# Antibody replacements against a STAS domain-containing protein

The target was a STAS domain-containing protein from Betaproteobacteria.

Target sequence: MEINQDKWSFSGDYTFNEIPIHIEQLNQTSIDNPIILDFTKLKNIDTSLLSFIFEIKRKANLSNQSVKLSKIPKNLINLASLYGVEKYLK

Starting Fv (heavy chain H: and light chain L:, each numbered sequentially; unprefixed residues are the target's): VH: QVQLVQSGSEVKKPGASVKVSCKASGYILSKYATSWVRQAPGQGLEWMGWINEKLRIAKYGNNLQGRVTVTTDTSTATAYMEVRSLTSDDTAVYYCARFNIDIDKSSIDVWGQGTLVTVSS VL: DVVMTQSPLSLPVTLGQPASISCRSSQSSLQSDGVIILNWFQQRPGQSPRRLIYKISNRDSGVPDRFSGSGSGTTFTLKISRVEAEDVGIYYCMQHKGGRLTFGQGTKVEIK

Modelled complex:
Amino acid sequence: MEINQDKWSFSGDYTFNEIPIHIEQLNQTSIDNPIILDFTKLKNIDTSLLSFIFEIKRKANLSNQSVKLSKIPKNLINLASLYGVEKYLK
Amino acid sequence: QVQLVQSGSEVKKPGASVKVSCKASGYILSKYATSWVRQAPGQGLEWMGWINEKLRIAKYGNNLQGRVTVTTDTSTATAYMEVRSLTSDDTAVYYCARFNIDIDKSSIDVWGQGTLVTVSS
Amino acid sequence: DVVMTQSPLSLPVTLGQPASISCRSSQSSLQSDGVIILNWFQQRPGQSPRRLIYKISNRDSGVPDRFSGSGSGTTFTLKISRVEAEDVGIYYCMQHKGGRLTFGQGTKVEIK
Repeated sequence: MEINQDKWSFSGDYTFNEIPIHIEQLNQTSIDNPIILDFTKLKNIDTSLLSFIFEIKRKANLSNQSVKLSKIPKNLINLASLYGVEKYLK
Repeated sequence: QVQLVQSGSEVKKPGASVKVSCKASGYILSKYATSWVRQAPGQGLEWMGWINEKLRIAKYGNNLQGRVTVTTDTSTATAYMEVRSLTSDDTAVYYCARFNIDIDKSSIDVWGQGTLVTVSS
Repeated sequence: DVVMTQSPLSLPVTLGQPASISCRSSQSSLQSDGVIILNWFQQRPGQSPRRLIYKISNRDSGVPDRFSGSGSGTTFTLKISRVEAEDVGIYYCMQHKGGRLTFGQGTKVEIK
């Protein structure tokens, strides 16, 4: 994912195979301000992306920072709905 | 090759607890939810709950909420289901099942062999 | 909560004849808030259930083509074009919505 100040951009595929690299990046990233997750260029997803978004939210909460999601694609909303957690994508 | 193998049958007294294990092989347990479904003698299937460890989410059926806990141990590829405060109404075959939550194919696709739990005084 | 109602609950059938099982969801028009996943399972005597149909009409791998699923809205149907002896068992519909699973009561298919 590309981080530009407070905007975290997600482009391409975010499935089981890609997510470990992004987890390592998250572990090395401090969240010191409110951030926006931008999904404009997101393509293929699975549950691994959804779990990664929740990891970002948990890390931000430890620093009392908000996370906003922008341009959420329909397939991500549908996947969250299947898990009954759609409301947490706001 | 995908397989779920459950622990053996149990006989319990009312008021006790039971914990059923479900060992997964041929797939990565944490990539899926594990669902639990029970079937009382001569009755239909009743969904009890599921857990997805990666999401840290468990969901439960309405009728058993509060008495049922589902967990996983990824290091042993084993899922667990516990029912507390048993009554004779809890006598059933308990199934674990792989729950593939997916946009296109969301379904329970692999079932364990079932574990008979008998609650009698 | 969603209630899934199957009909009939008992279905005696002559070998080689068709069988039809209906499943109705209590939520009459609600495919609009996301994906509603409807599946069919077969449970042969003394066995665990197995998946037959996922997403209303898609046969699972290894399921004979005499099985078909259809439906829309709140009403869904499983058909067996020609019942064989191995089709004896109980058939369940299941809906998956909002993280929750609901089974129909089951339909017992038996040879008369």

All structures and binding changes here were computed, and none was checked by measurement.

## 1. H:L55E and H:I101R

H:L55 in CDR-H2 packed against T47, L50, S51, F54 and Y83, while H:I101 in CDR-H3 lay against L82 and Y83. Basically, the pair pushed predicted binding sharply downward. No reliable pose emerged, probably because charges were costly to bury against these largely nonpolar helical surfaces.

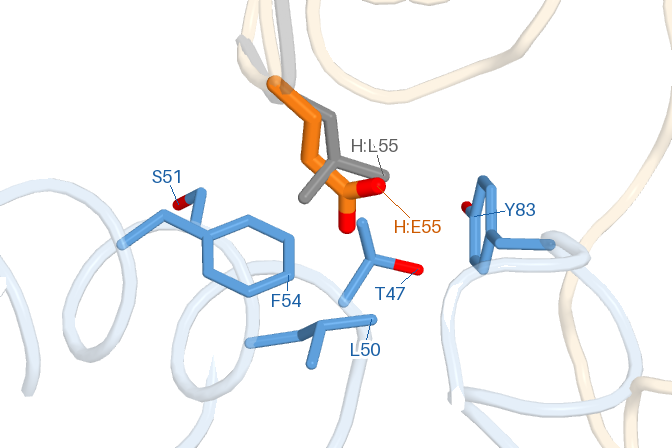
H:L55E overlaid on the earlier pose near L50, F54 and Y83, with the old side chain gray, the new one orange and the target blue. Dashes in these pictures mark polar contacts in a single prediction; only those that persist from model to model count as bonds in the text.

## 2. H:K54L and H:I57M

In CDR-H2, H:K54 only grazed S51 and R58, and H:I57 rested on V85. Relative to the parent sequence, predicted binding improved, and both replacements were kept. H:L54 packed against T47, S48 and S51 and made a backbone hydrogen bond to S51, while H:M57 stayed on V85. The added packing was a plausible reason, though neither replacement was tested alone.

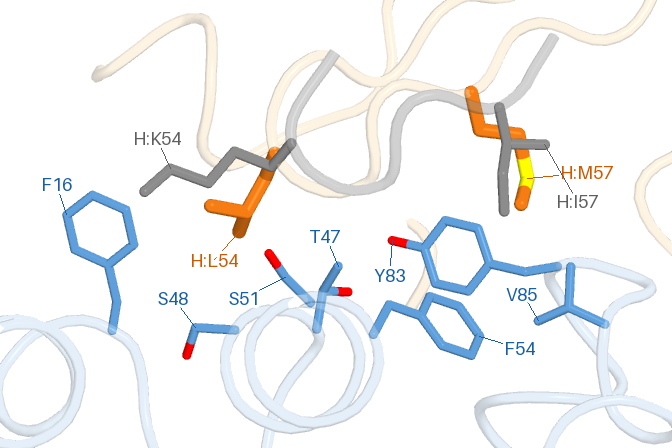
H:K54L and H:I57M with T47, S48, S51 and V85.

## 3. H:I101V and H:D102L

H:I101 covered L82 and Y83, and its neighbor H:D102 just brushed L82. With both replacements present, the modelled hold loosened. Valine kept both contacts, while leucine settled against D46, perhaps a poor partner for a greasy side chain.

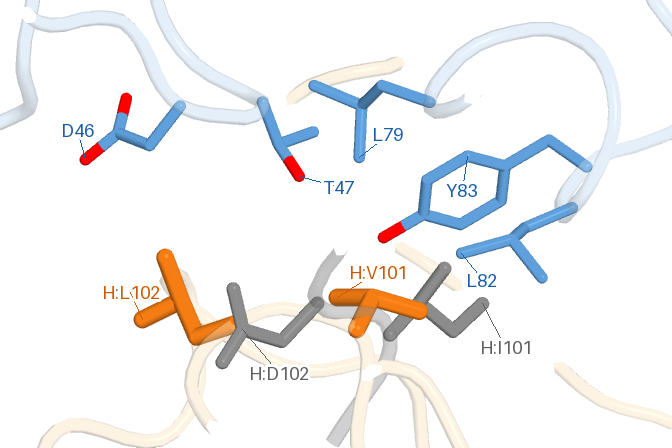
H:I101V and H:D102L near D46, L82 and Y83.

## 4. H:L55F and H:D102Q

H:L55 occupied the patch around L50 and F54, whereas H:D102 contributed little contact. Swapping these in left a weaker predicted binder. H:F55 gave up T47 and gained a backbone hydrogen bond to R58, and H:Q102 found no stable partner. Some new packing appeared elsewhere, but H:K31 left F16 and H:I101 left L82, suggesting the ring shifted the fit.

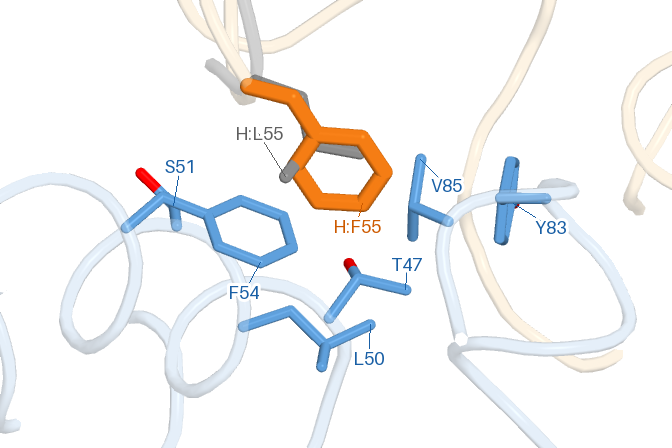
H:L55F among T47, L50, S51, F54 and Y83.

## 5. H:K59Q, H:I101V and L:S32Y

H:K59 skimmed Y83 and G84, H:I101 packed on L82 and Y83, and L:S32 in CDR-L1 hydrogen-bonded to N78. Predicted binding basically went nowhere, so the parent sequence stayed. Glutamine bonded to the Y83 backbone, valine retained its packing, and tyrosine traded N78 for K74 and I77. Gains and losses may have cancelled.

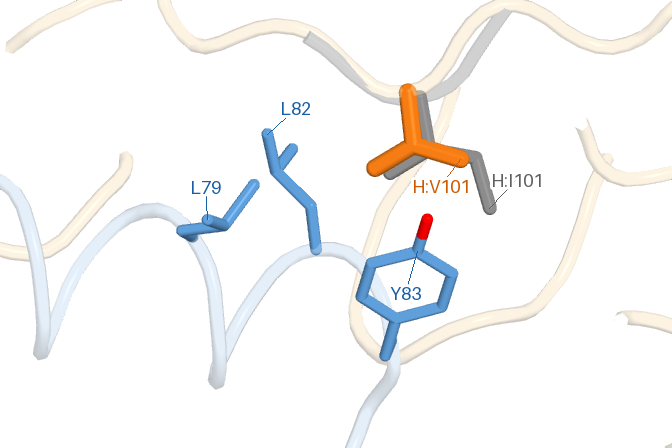
H:I101V beside L79, L82 and Y83.

## 6. H:R56I, H:I101V and L:D33Y

H:R56 formed a salt bridge with E55 but also lay against the like-charged R58. H:I101 touched L82 and Y83, and L:D33 hydrogen-bonded to N78. Compared with the parent sequence, computed binding was about unchanged. H:I56 hardly reached the target, L:Y33 packed on N78, and valine again kept its contacts. Relieved repulsion may have offset the lost bridge. Valine's apparent tolerance also made H:D102L the likelier problem in variant 3.

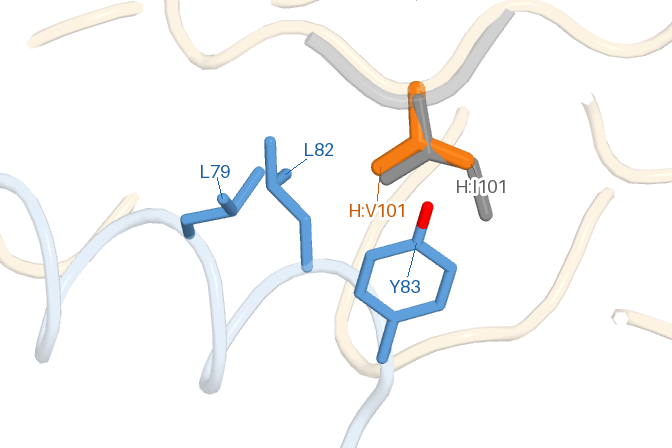
H:I101V with L79, L82 and Y83.

## 7. H:N52F and L:I37L

H:N52 in CDR-H2 lightly touched T47 and Y83, and L:I37 packed on L82. With these replacements, the predicted hold loosened greatly. Phenylalanine pressed against T47 and Y83 and leucine stayed on L82, but H:I101 lost both L82 and Y83. The ring probably crowded it out.

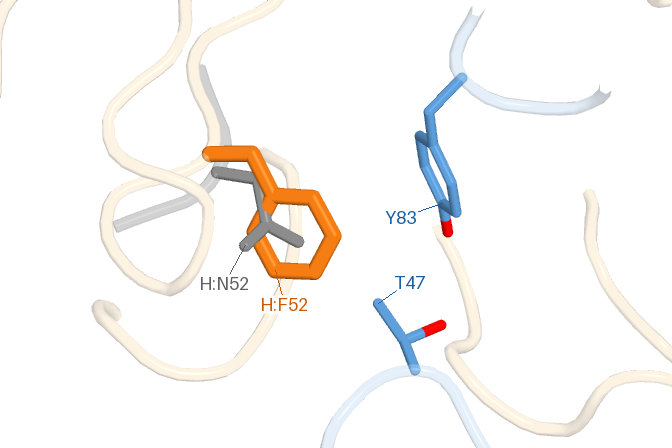
H:N52F beside T47 and Y83.

## 8. H:I103L and L:H96I

H:I103 sat against N75 and L79, while L:H96 in CDR-L3 packed on L82 and hydrogen-bonded to its backbone. The swap left a roughly equal predicted binder. Leucine preserved its contacts, but L:I96 scarcely reached L82, so the histidine's bond seemed dispensable in this combination.

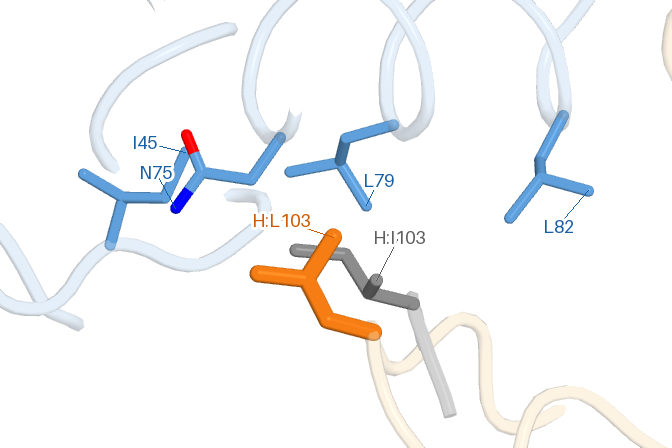
H:I103L near I45, N75 and L79.

## 9. H:I28T, H:L54F and L:S32A

H:I28 in CDR-H1 grazed F16, H:L54 packed on T47, S48 and S51, and L:S32 bonded to N78. Together, the replacements drove predicted binding far down. Threonine had no lasting contact, phenylalanine exchanged T47 for F16, and alanine could not make the N78 bond. Several small losses may have added up.

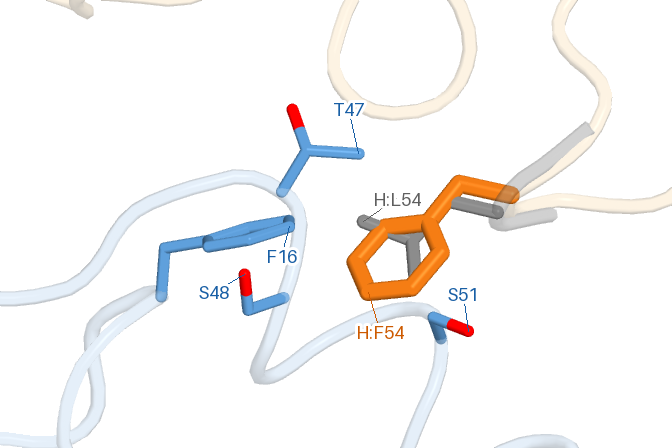
H:L54F with F16, T47, S48 and S51.

## 10. H:K31L and L:H96V

H:K31 in CDR-H1 lay against F16, and L:H96 held L82 by packing and a hydrogen bond. Against the parent sequence, predicted binding deteriorated badly. Both new residues kept their packing, but the bond vanished and H:I101 slipped off L82. Since variant 8 tolerated losing that bond, the slip was more suspect, though the contacts hardly explained so large a drop.

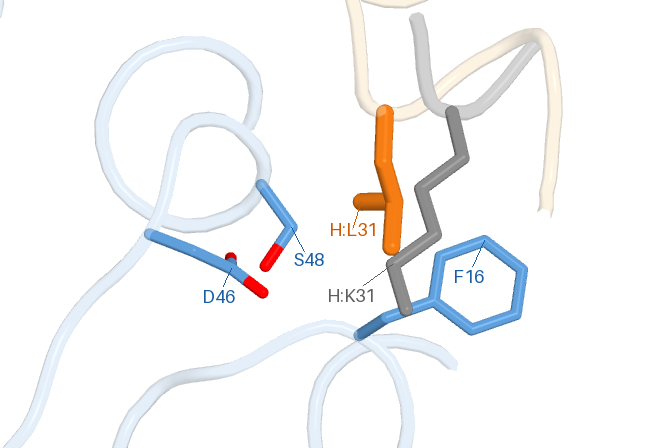
H:K31L near F16, D46 and S48.

## 11. H:L54Q and L:G99R

H:L54 nestled against T47, S48 and S51, and L:G99 in CDR-L3 made a backbone-to-backbone hydrogen bond with L82. With both replaced, the modelled hold became far looser, and no trustworthy pose was found. Arginine may not have fitted where glycine approached so closely, and glutamine may have weakened the packing.

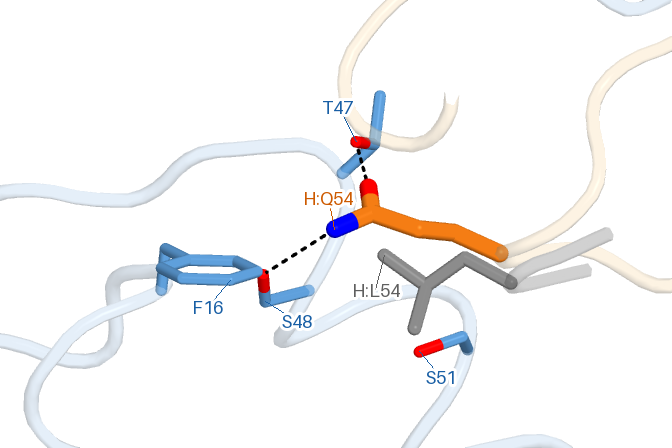
H:L54Q near T47, S48 and S51.

## 12. H:M57I and H:F99L

H:M57 packed on V85, while H:F99 in CDR-H3 had no consistent target contact. Swapping these in gave a stronger predicted binder, which became the parent sequence. The restored H:I57 only brushed Y83 and V85, and H:L99 stayed clear of the target, but H:I101 gained backbone hydrogen bonds to T47 and Y83. The smaller residue at H:99 may have let the loop reseat.

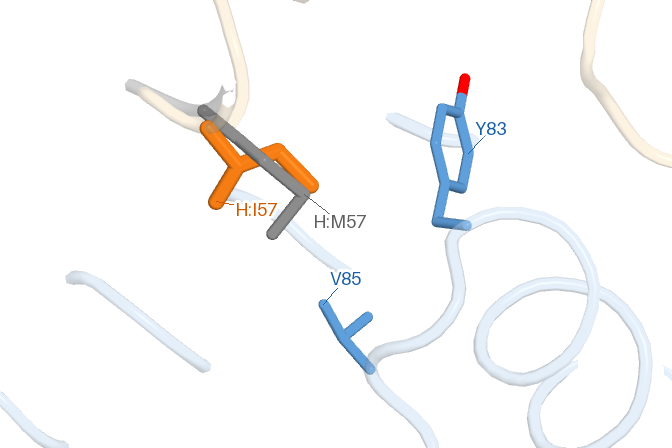
H:M57I beside Y83 and V85.

## 13. H:K105W and L:D33E

H:K105 in CDR-H3 and L:D33 made only glancing contact, with L82 and N78 respectively. Basically, predicted binding stayed put. Tryptophan remained marginal, and glutamate gained a backbone hydrogen bond to S81. H:I101 lost its new bonds, perhaps offset by this gain and by H:D102 moving away from the like-charged D46.

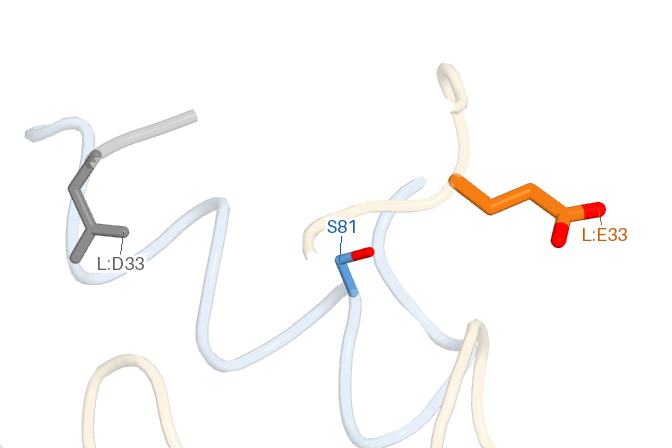
L:D33E near S81, with the old binder overlaid on the new pose.

## 14. H:I101M and H:S106F

H:I101 packed on L82 and Y83 and made backbone bonds to T47 and Y83, while H:S106 had no regular partner. Relative to the parent sequence, predicted binding deteriorated steeply. Methionine packed on T47 and Y83 but lost L82 and both bonds. H:F106 and H:I103 moved onto L82, and H:D102 lost D46 and its bond to the T47 backbone. The added bulk apparently rearranged CDR-H3.

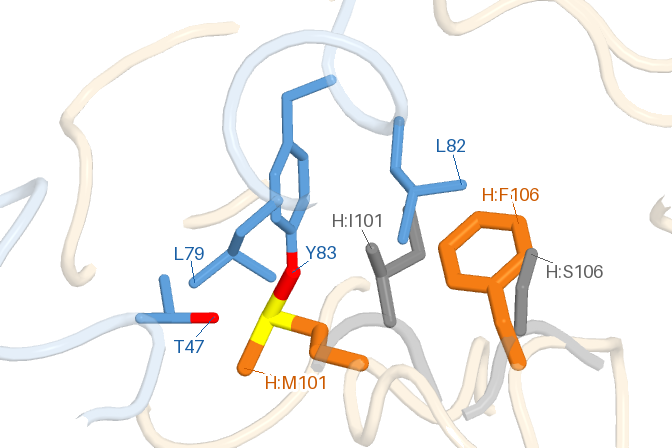
H:I101M and H:S106F near T47, L82 and Y83.

## 15. H:I57L, H:D102E and L:Q31N

H:I57 skimmed Y83 and V85, H:D102 lay against D46 and hydrogen-bonded to T47 and its backbone, and L:Q31 packed on L82. With all three replacements, the predicted hold tightened, and they were kept. H:L57 packed on V85, and H:E102 retained the bonds while adding packing on T47, despite the nearby D46 charge. L:N31 lost steady contact. Closer heavy-chain packing probably outweighed that loss.

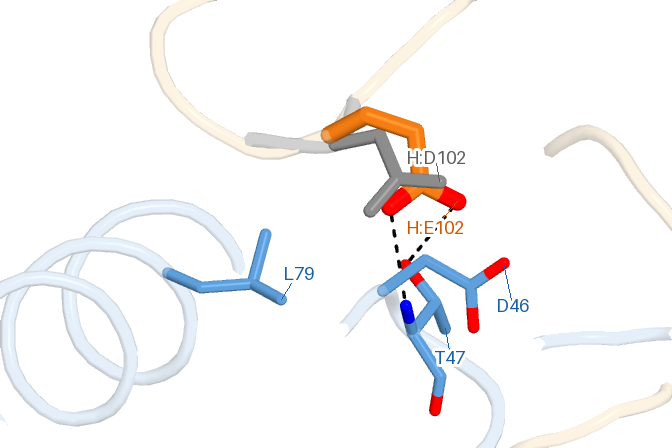
H:D102E with D46, T47 and L79.

## What the predictions favor

Variant 15 was the best design, with a confidently modelled interface and far better predicted binding than the start. It carried H:K54L, H:I57L, H:F99L, H:D102E and L:Q31N.

Final sequence: VH: QVQLVQSGSEVKKPGASVKVSCKASGYILSKYATSWVRQAPGQGLEWMGWINELLRLAKYGNNLQGRVTVTTDTSTATAYMEVRSLTSDDTAVYYCARLNIEIDKSSIDVWGQGTLVTVSS VL: DVVMTQSPLSLPVTLGQPASISCRSSQSSLNSDGVIILNWFQQRPGQSPRRLIYKISNRDSGVPDRFSGSGSGTTFTLKISRVEAEDVGIYYCMQHKGGRLTFGQGTKVEIK

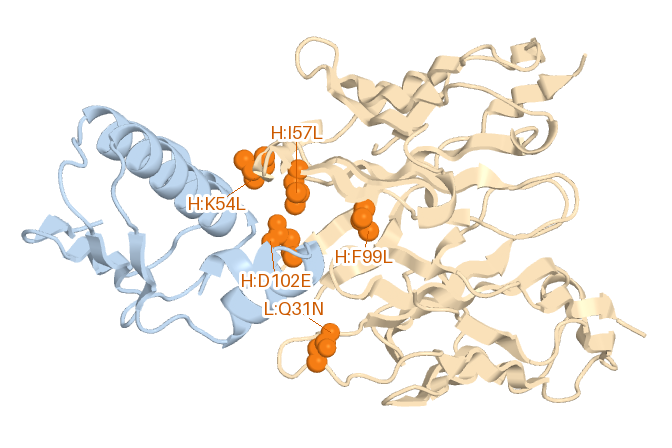
The final complex, with the target pale blue, the binder pale orange and changed side chains as orange spheres.

Because replacements came in groups, individual preferences remain inferences. The predictions favor medium aliphatic side chains on the target's helices: leucines at H:54 and H:55 over the T47 to F54 stretch, leucine at H:57 on V85, isoleucine or valine at H:101 across L82 and Y83, and isoleucine or leucine at H:103 against N75 and L79. They also favor an acidic H:102 bonding to T47, a small H:N52 beside Y83, and L:G99 against the L82 backbone.

Charges at H:55 or H:101, aromatic rings at H:52, H:54, H:55 or H:106, and arginine at L:99 appeared only in variants predicted to bind more weakly. Above all, the predictions argue against pulling H:I101 off L82, which accompanied a decline every time it was seen.